# Recognition of an Alba-like domain by a helical minibinder

A methionine at the start of a helix offers a flexible, nonpolar side chain for a partner to enclose. Beside it lie a strand with accessible backbone groups and polar loops. The site belongs to a DNA/RNA-binding protein Alba-like domain-containing protein from Mesangiospermae.

Target sequence: MEVITEGVNSLSIADSSPSNKKKNRIQVSNTKKPLFFYVNLAKRYMQQYNEVELSALGMAIATVVTIAEILKNNGLAVEKKIMTSTVDMREESGGRPVQKAKIEILLGKSEKFGELMAAAAAKDVLDNEEQS

Starting 94-residue minibinder: SPAEEVRRLEEEMKRLFGEVGELYRAFRAGRGDPEEIKRRMDELAQRINEAILRALQIMPRKAARIFGELQPEFDRVERQLEYVSRKVAEMRAQ

Predicted complex (target, then binder):
């Protein structure tokens, strides 16, 4: 049984262009944003666009994977595609190229997404009424 | 077996995290050559990167669970690498 990693998956959108132009793409980097900033952003993108694409390089891959696992474990998302590759990067200013691991995860709304988001919104309203 | 290979990669990553920490502490204490410490830390980072990629190729879902459990270590190592890289760059600019 063979795992197909990258070349074949790109054929579904042959000319899909740089992923940094997509409206529903989250590129996780070395920023200091908390994990749940990305989780909530991914929820909003799934709500608006039905899908969200998460990407990261190097050690930020762990964060993207954690985001995806949280959303899948909460029942909000289904994994549609996971793609791994290497990219060449320059070290510092004009240094020798180094290779970094890249991950791209496409998540779609689960069948329960709407139900769960509606339940969460109702709970937020009740919590606000209790505070007042 | 694939599960055993992913576990070996997890153990290797944990070892590499420790080595990054040791080099970081030496750097902060002013022990050794800052340029050499950065070079060694970059080599460790590349080995960590390769282990991540291989674990994902073998068993993506199991690797994902492991990476979630290791999130604090990945965050620490990334911050330490960034600090040293930034400080060495500042030294070179002077």
């Amino acid at each position: 049984m063979e795992v197909i990693t990258e070349g074949v998956n790109s054929l579904s959108i042959a000319d899909s262009s740089p992923s940094n132009k997509k409206k529903n793409r989250i590129q996780v980097s070395n920023t200091k944003k908390p994990l749940f900033f990305y989780v909530n952003l991914a929820k909003r993108y799934m709500q608006q666009y039905n899908e969200v694409e998460l990407s990261a390089l190097g050690m930020a891959i762990a964060t993207v994977v954690t985001i995806a696992e949280i959303l899948k474990n909460n029942g909000l998302a289904v994994e549609k595609k996971i793609m791994t590759s290497t990219v060449d990067m320059r070290e510092e200013s004009g240094g020798r190229p180094v290779q970094k691991a890249k991950i791209e995860i496409l998540l779609g709304k689960s069948e329960k997404f709407g139900e769960l988001m509606a339940a969460a919104a109702a709970k937020d309203v009740l919590d606000n009424e209790e505070q007042s | 077996s694939p599960a055993e290979e992913v576990r070996r990669l997890e153990e290797e990553m944990k070892r590499l995290f420790g080595e990054v920490g040791e080099l970081y502490r030496a750097f902060r204490a002013g022990r050794g050559d800052p340029e050499e410490i950065k070079r060694r830390m970059d080599e460790l980072a590349q080995r960590i990167n390769e282990a991540i990629l291989r674990a994902l190729q073998i068993m993506p879902r199991k690797a994902a669970r492991i990476f979630g459990e290791l999130q604090p270590e990945f965050d620490r190592v990334e911050r330490q690498l960034e600090y040293v890289s930034r400080k060495v760059a500042e030294m070179r600019a002077q």

All structures and outcomes here come from computation, not from measurement.

The binder's second helix meets the target strand around Ala101, while its third contacts the target helix running from Met59 to Glu69. Binder residues Ile48, Phe74, Val77 and Glu78 surround that methionine. Each candidate makes swaps in the parent sequence, the best binder so far, and only improvements are carried forward.

## 1. Asn49Gly and Phe67Asn

With Asn49Gly and Phe67Asn, the candidate is predicted to bind far more weakly. In the parent sequence, Asn49 hydrogen-bonds to the backbone of target Gln99 and Ala101, and Phe67 rests against target Ala62. Glycine has no side chain to make those bonds, and asparagine offers little nonpolar surface. Either loss could matter, but the candidate cannot be placed reliably.

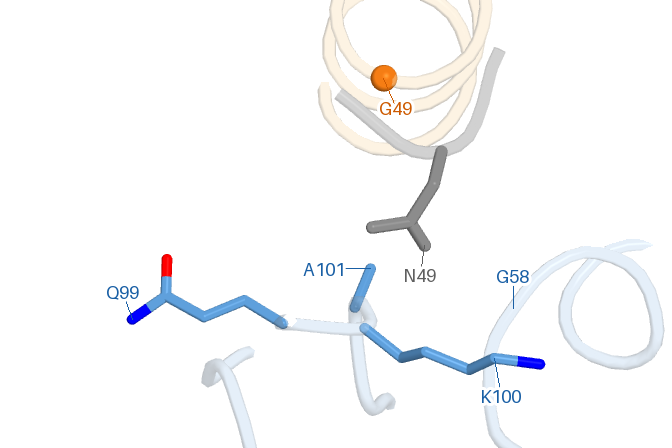
Asn49Gly is overlaid on the parent pose near target Gln99 and Ala101, with the old side chain gray, the new one orange and target residues blue. Here and below, any dashes link polar atoms that lie close in one sampled model; only those that persist from model to model count as bonds in the text.

## 2. Val77Trp and Arg92Tyr

Val77Trp and Arg92Tyr are predicted to weaken binding greatly. Both lie in the third helix, where Val77 touches target Met59 and Arg92 has no lasting partner. No dependable complex emerges. Tryptophan may crowd the space beside the methionine, although its effect is not isolated.

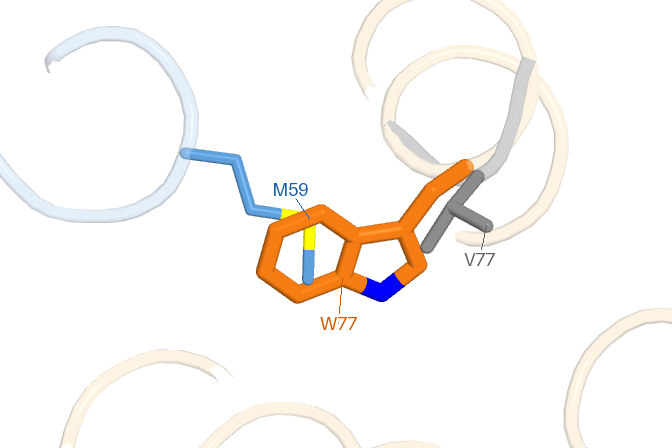
Val77Trp is overlaid on the parent pose beside target Met59.

## 3. Arg61Gln and Phe74Tyr

Combining Arg61Gln with Phe74Tyr gives much weaker predicted binding. Arg61 originally forms a salt bridge with target Glu79, despite the like charge of target Lys72 nearby, and Phe74 lies against target Met59 and Ala62. The new arrangement is uncertain, but losing the ion pair or burying a hydroxyl against nonpolar groups could be costly.

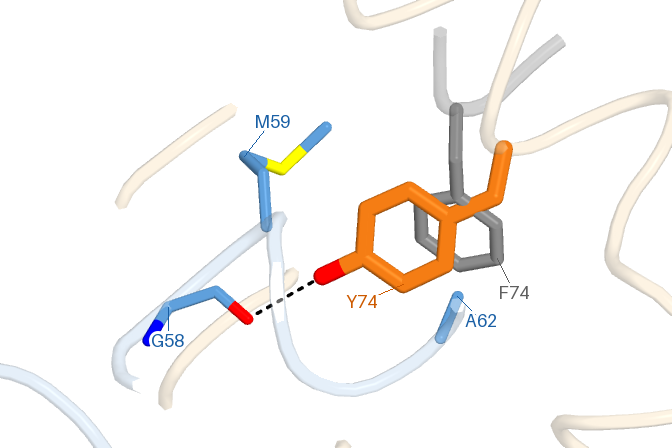
Phe74Tyr is shown with target Gly58, Met59 and Ala62.

## 4. Phe74Trp and Glu82His

The Phe74Trp and Glu82His candidate is predicted to bind more weakly. One swap enlarges the ring facing target Met59 and Ala62, and the other replaces a hydrogen-bond partner of target Asn30. Without a trustworthy pose, crowding and lost polar contact both remain possible explanations.

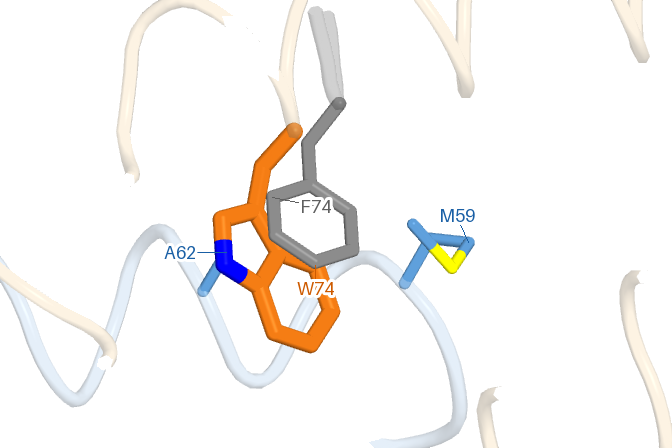
Phe74Trp appears beside target Met59 and Ala62.

## 5. Leu53Phe, Gln57Gly and Phe67Arg

Together, Leu53Phe, Gln57Gly and Phe67Arg are predicted to weaken binding sharply. In the parent sequence, Leu53 meets target Ala101, Gln57 grazes target Thr84 and Phe67 covers target Ala62. The candidate has no well-defined placement. Added bulk, a helix-loosening glycine and a charge on a nonpolar patch are all plausible liabilities.

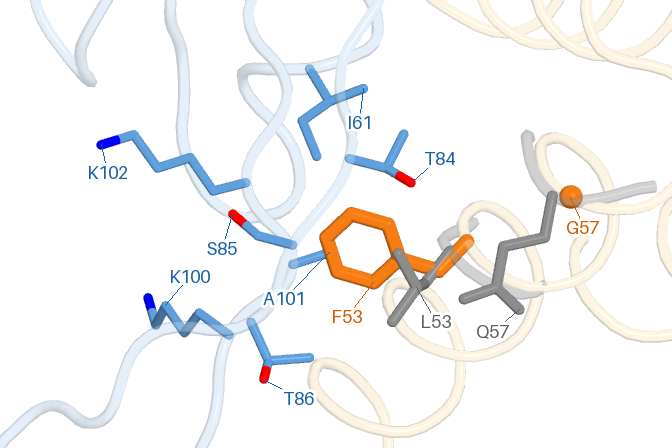
Leu53Phe and Gln57Gly are overlaid on the parent pose near target Ile61, Thr84 and Ala101.

## 6. Lys38Gln, Ile48Leu and Asn49Asp

Lys38Gln, Ile48Leu and Asn49Asp leave predicted binding about the same. Binder position 38 exchanges a salt bridge with target Glu91 for hydrogen bonding and packing with target Arg96. Leu48 only brushes target Met59, and Asp49 keeps the backbone bond to target Ala101 while losing that to Gln99. Gains and losses may cancel, and the parent sequence stays.

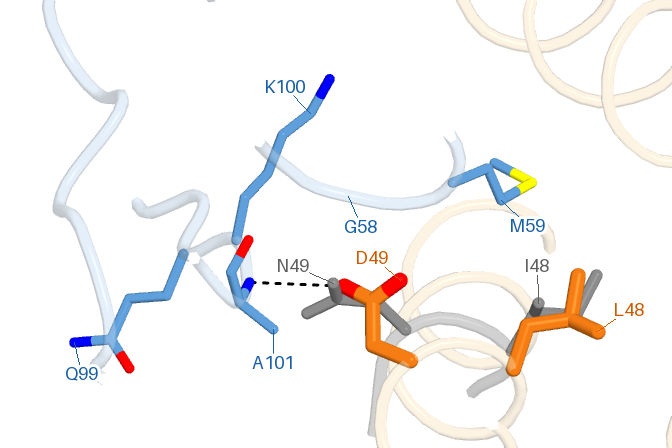
Asn49Asp and Ile48Leu are shown with target Met59, Gln99 and Ala101.

## 7. Asn49Gln, Arg79Gln and Arg92Tyr

With Asn49Gln, Arg79Gln and Arg92Tyr, the candidate is predicted to bind more tightly. Gln49 gives up the backbone bond to target Gln99, keeps that to Ala101 and reaches target Gly58. Binder positions 79 and 92 have no persistent contacts before or after, so the longer amide is a likely, though unisolated, contributor.

Elsewhere, binder Leu53 gains target Thr84, binder Leu56 shifts from Thr84 to Val65, and binder Arg61 loses its salt bridge. All three swaps enter the parent sequence.

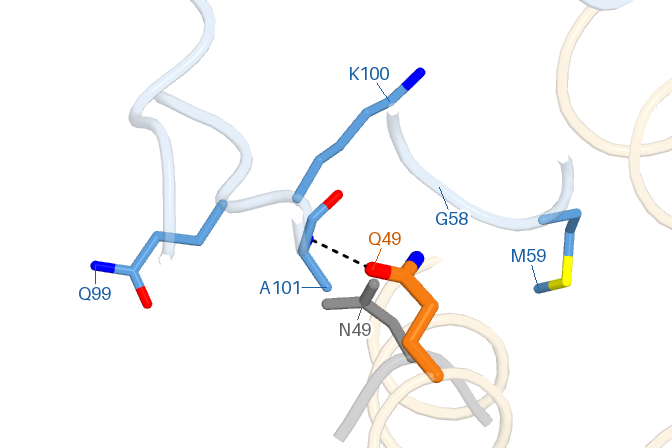
Asn49Gln appears with target Gly58, Gln99 and Ala101.

## 8. Phe67Asn and Glu82Lys

Phe67Asn with Glu82Lys is predicted to weaken binding greatly. Phe67 now spans target Ala62 and Val65, whereas Glu82 only skims target Asn30. No reliable pose results. Removing the ring from a nonpolar helix face seems costly, though the charge reversal may contribute.

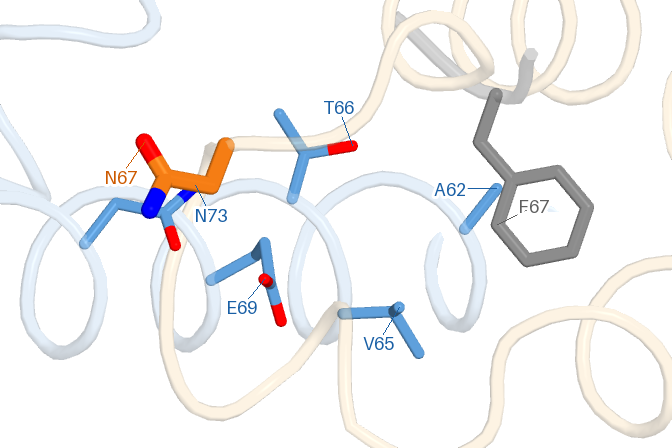
Phe67Asn is overlaid on the parent pose near target Ala62, Val65 and Thr66.

## 9. Ser85Thr and Tyr92Arg

Ser85Thr and Tyr92Arg are predicted to strengthen binding. Thr85, like the serine, hardly reaches target Glu91. Arg92 replaces an unengaged tyrosine, forming a salt bridge with Glu91 and hydrogen bonds to target Ser93 and the Gly94 backbone. Its long, cationic side chain appears to suit this acidic loop, although the contacts do not explain why it was unengaged in the starting design. Both swaps are kept.

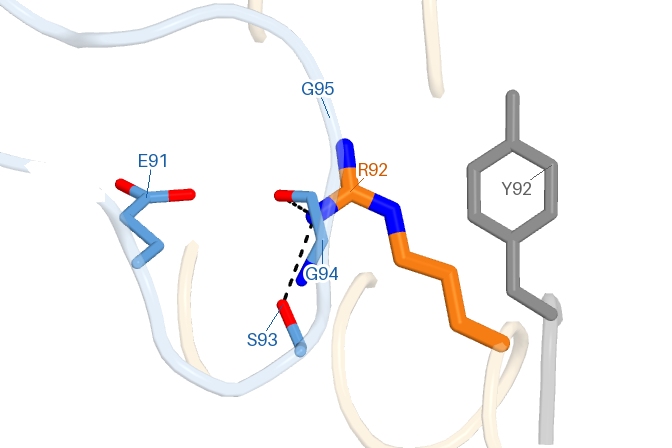
Tyr92Arg is shown beside target Glu91, Ser93 and Gly94.

## 10. Gln49Asp and Arg61Glu

The candidate bearing Gln49Asp and Arg61Glu is predicted to bind much more weakly. The shorter Asp49 loses the backbone bond to target Ala101 and makes only glancing contacts. Glu61 loses the arginine's hydrogen bond to target Asn73. The distant salt bridge of binder Arg92 also disappears, suggesting a disturbance along the interface.

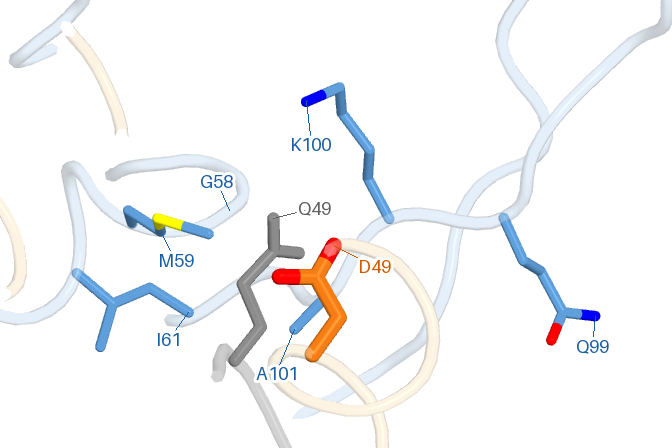
Gln49Asp appears with target Gly58, Ile61 and Ala101.

## 11. Ile48Leu and Gln49Asp

Predicted binding is far weaker after Ile48Leu and Gln49Asp. Leu48 maintains contact with target Met59, but Asp49 retains only target Gly58 and loses its hold on Ala101. The same residues were tolerated in candidate 6, where aspartate kept the backbone bond and was compared with asparagine. Giving up glutamine's reach may cost more.

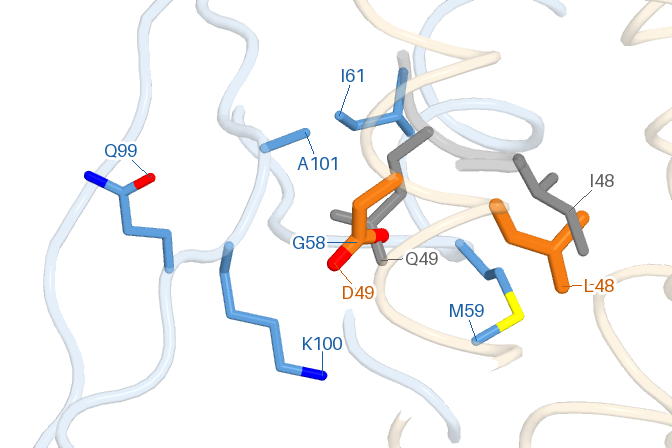
Gln49Asp and Ile48Leu are shown with target Gly58, Met59 and Ala101.

## 12. Asp42Thr and Arg92Ser

Asp42Thr and Arg92Ser are predicted to weaken binding. Thr42 still touches target Val98 and removes a negative charge near target Glu91. Ser92, however, loses all of the arginine's contacts with the Glu91 loop. That loss probably outweighs any relief of repulsion, in keeping with candidate 9.

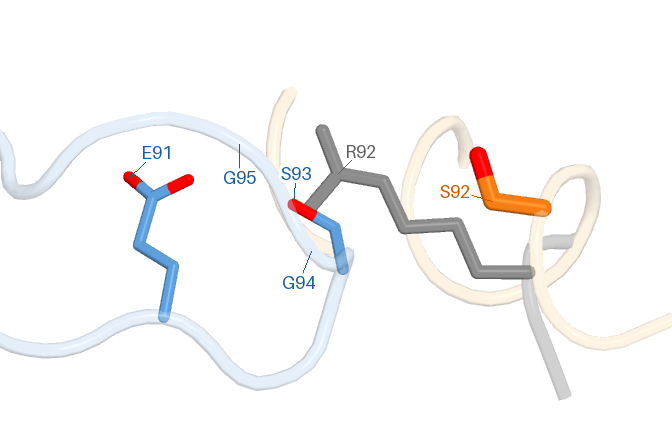
Arg92Ser appears beside target Glu91, Ser93 and Gly94.

## 13. Gln49Asp and Gly68Pro

With Gln49Asp and Gly68Pro, the binder is predicted to bind far more weakly. The swaps remove the amide bonded to target Ala101 and replace a glycine that lightly touches target Thr66. Proline lacks a backbone amide hydrogen and may distort the third helix, but the complex is too uncertain to separate the effects.

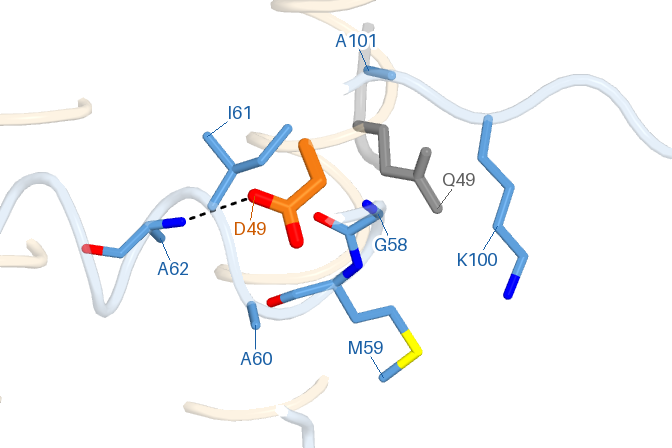
Gln49Asp is shown near target Gly58, Ile61 and Ala101.

## 14. Ile52Phe and Phe67Leu

Ile52Phe and Phe67Leu bring a large drop in predicted binding. In the parent sequence, Ile52 fits against target Ile61 and Ala62, and Phe67 against target Ala62 and Val65. Both replacements are nonpolar, yet no convincing pose is found. This helix face seems to demand shape as well as hydrophobicity.

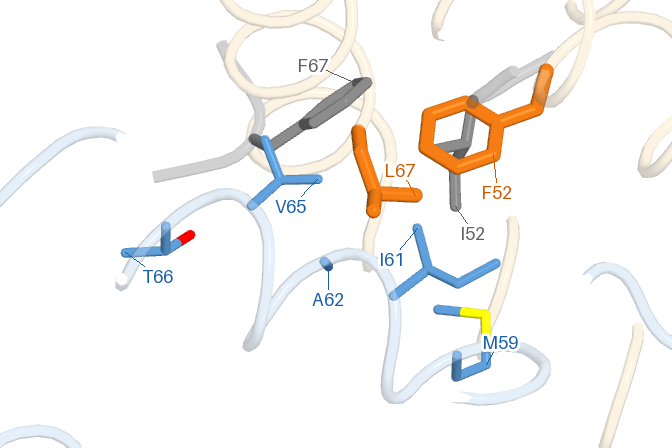
Phe67Leu and Ile52Phe appear with target Ile61, Ala62 and Val65.

## 15. Gln71Ser and Glu78Leu

The pairing of Gln71Ser and Glu78Leu is predicted to weaken binding severely. Ser71 loses the glutamine's hydrogen bond to target Thr63, probably for lack of reach. Leu78 stays against target Met59 but leaves Asn30. Glutamate, with its nonpolar stem and charged tip, may better suit this boundary between methionine and polar loop.

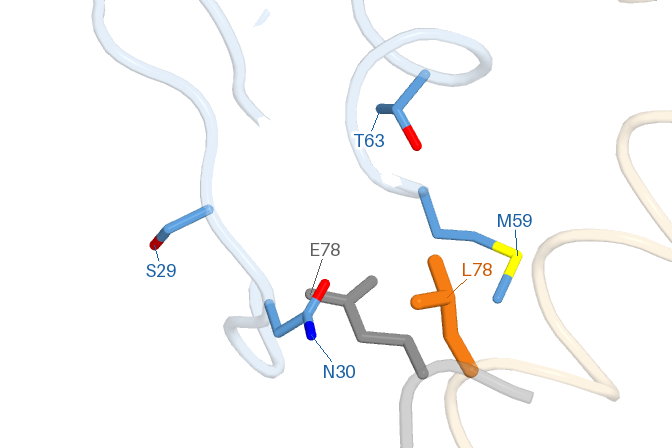
Glu78Leu is shown with target Asn30, Met59 and Thr63.

## 16. Arg39Phe and Gly68Ala

The Arg39Phe and Gly68Ala candidate is predicted to bind more tightly. Where Arg39 had no stable partner, Phe39 in the second helix lies against target Arg96, and aromatic rings often pair well with arginine. Ala68 remains at the fringe of target Thr66, but may steady the third helix better than glycine. Either swap could help, and both join the parent sequence.

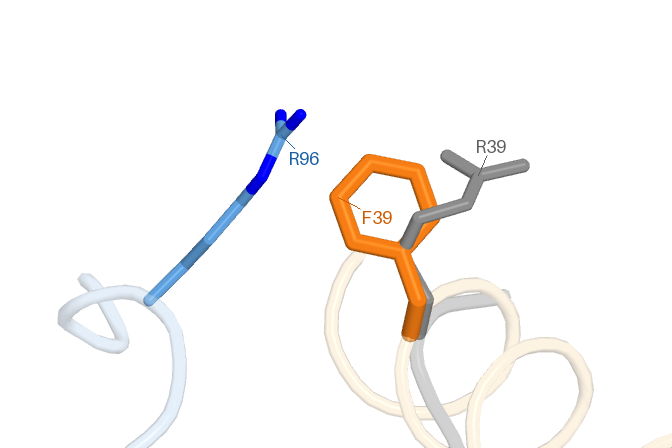
Arg39Phe appears beside target Arg96.

## 17. Asp75Gln and Thr85Asp

Weaker binding is predicted for Asp75Gln with Thr85Asp. Gln75 loses the aspartate's hydrogen bond to target Asn30. Asp85 gives up a faint contact with target Glu91, perhaps through charge repulsion. Binder Phe39, Asp42 and Gln46 also lose contacts, which gains at binder Ile52 and Gln71 apparently do not offset.

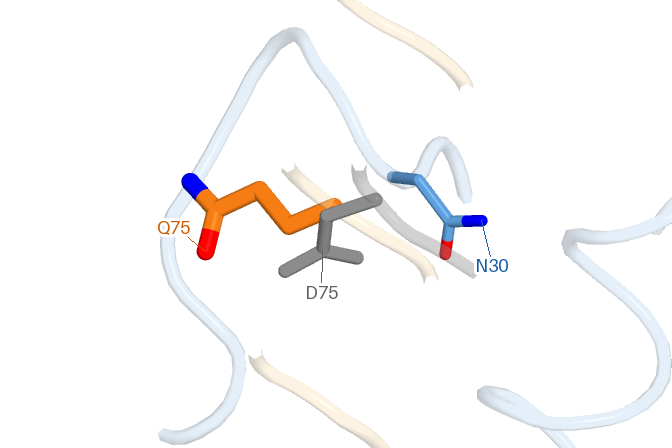
Asp75Gln is shown beside target Asn30.

## 18. Ile48Phe and Glu82Leu

Ile48Phe and Glu82Leu are predicted to weaken binding greatly. Phe48 still meets target Met59. Leu82 rests on target Asn30, but cannot make the hydrogen bond that Glu82 now forms with target Thr31. Binder Asp75 and the Phe74 backbone also lose their bonds to Asn30, suggesting that packing substitutes poorly for this polar network.

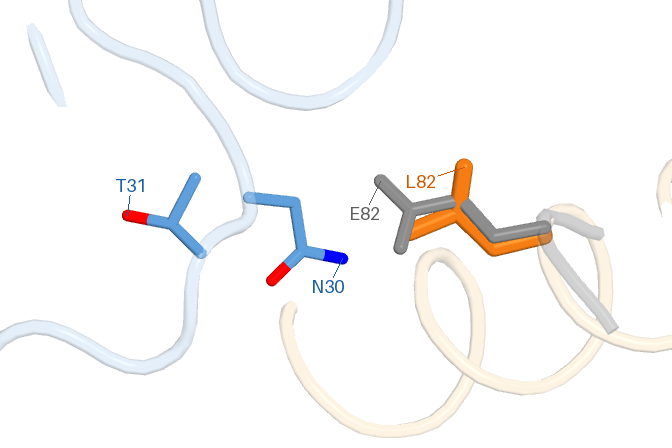
Glu82Leu appears with target Asn30 and Thr31.

## 19. Ile48Tyr and Asp75Trp

Carrying Ile48Tyr and Asp75Trp, the candidate is predicted to bind much more weakly. Tyr48 keeps contact with target Met59, while Trp75 trades the hydrogen bond to target Asn30 for packing against Thr31 and Lys32. Binder Phe39, Asp42 and Gln46 lose contacts, so the larger rings may displace the second helix.

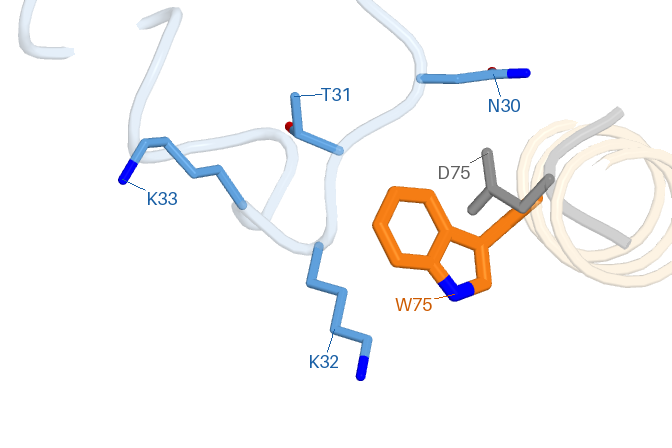
Asp75Trp is shown with target Asn30, Thr31 and Lys32.

## What the target asks of a binder

Candidate 16 is the best overall, with a confidently modelled interface and much tighter predicted binding than the start. It carries Arg39Phe, Asn49Gln, Gly68Ala, Arg79Gln and Ser85Thr, with Arg92 restored.

Final sequence: SPAEEVRRLEEEMKRLFGEVGELYRAFRAGRGDPEEIKFRMDELAQRIQEAILRALQIMPRKAARIFAELQPEFDRVEQQLEYVTRKVAEMRAQ

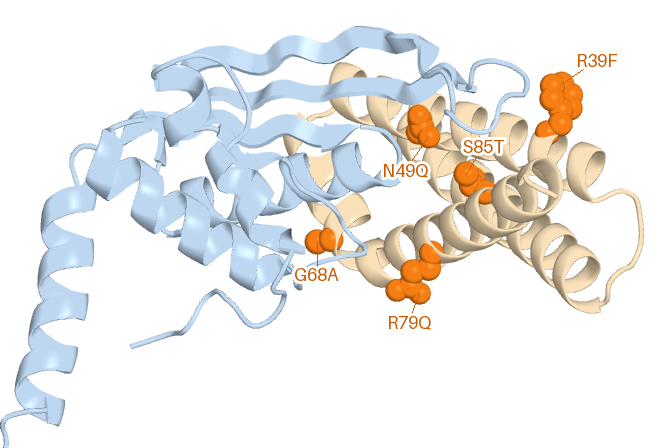
The final complex shows the target in pale blue, the binder in pale orange and side chains that differ from the start as orange spheres.

The predictions favor a closely fitted nonpolar core. Binder Ile48 and Val77 flank target Met59, while binder Ile52, Leu53, Leu56, Phe67 and Phe74 cover the target face formed by Ile61, Ala62 and Val65.

Around this core, they favor polar groups with suitable reach: binder Gln49 for the target Ala101 backbone, Gln46 for target Gln99 and Gln71 for target Thr63. The binder's acidic Asp75, Glu78 and Glu82 meet the target loop at Asn30 and Thr31. At the other loop, binder Lys38 and Arg92 pair with target Glu91, and binder Phe39 offers a ring to target Arg96.

Because the swaps come in groups, each single-position preference is an inference. With that limit, the predictions argue against larger rings in the core, replacing binder Phe67, shortening Gln49 to aspartate, adding glycine or proline to the contacting helices, and trading hydrogen bonds at the rim for hydrophobic bulk.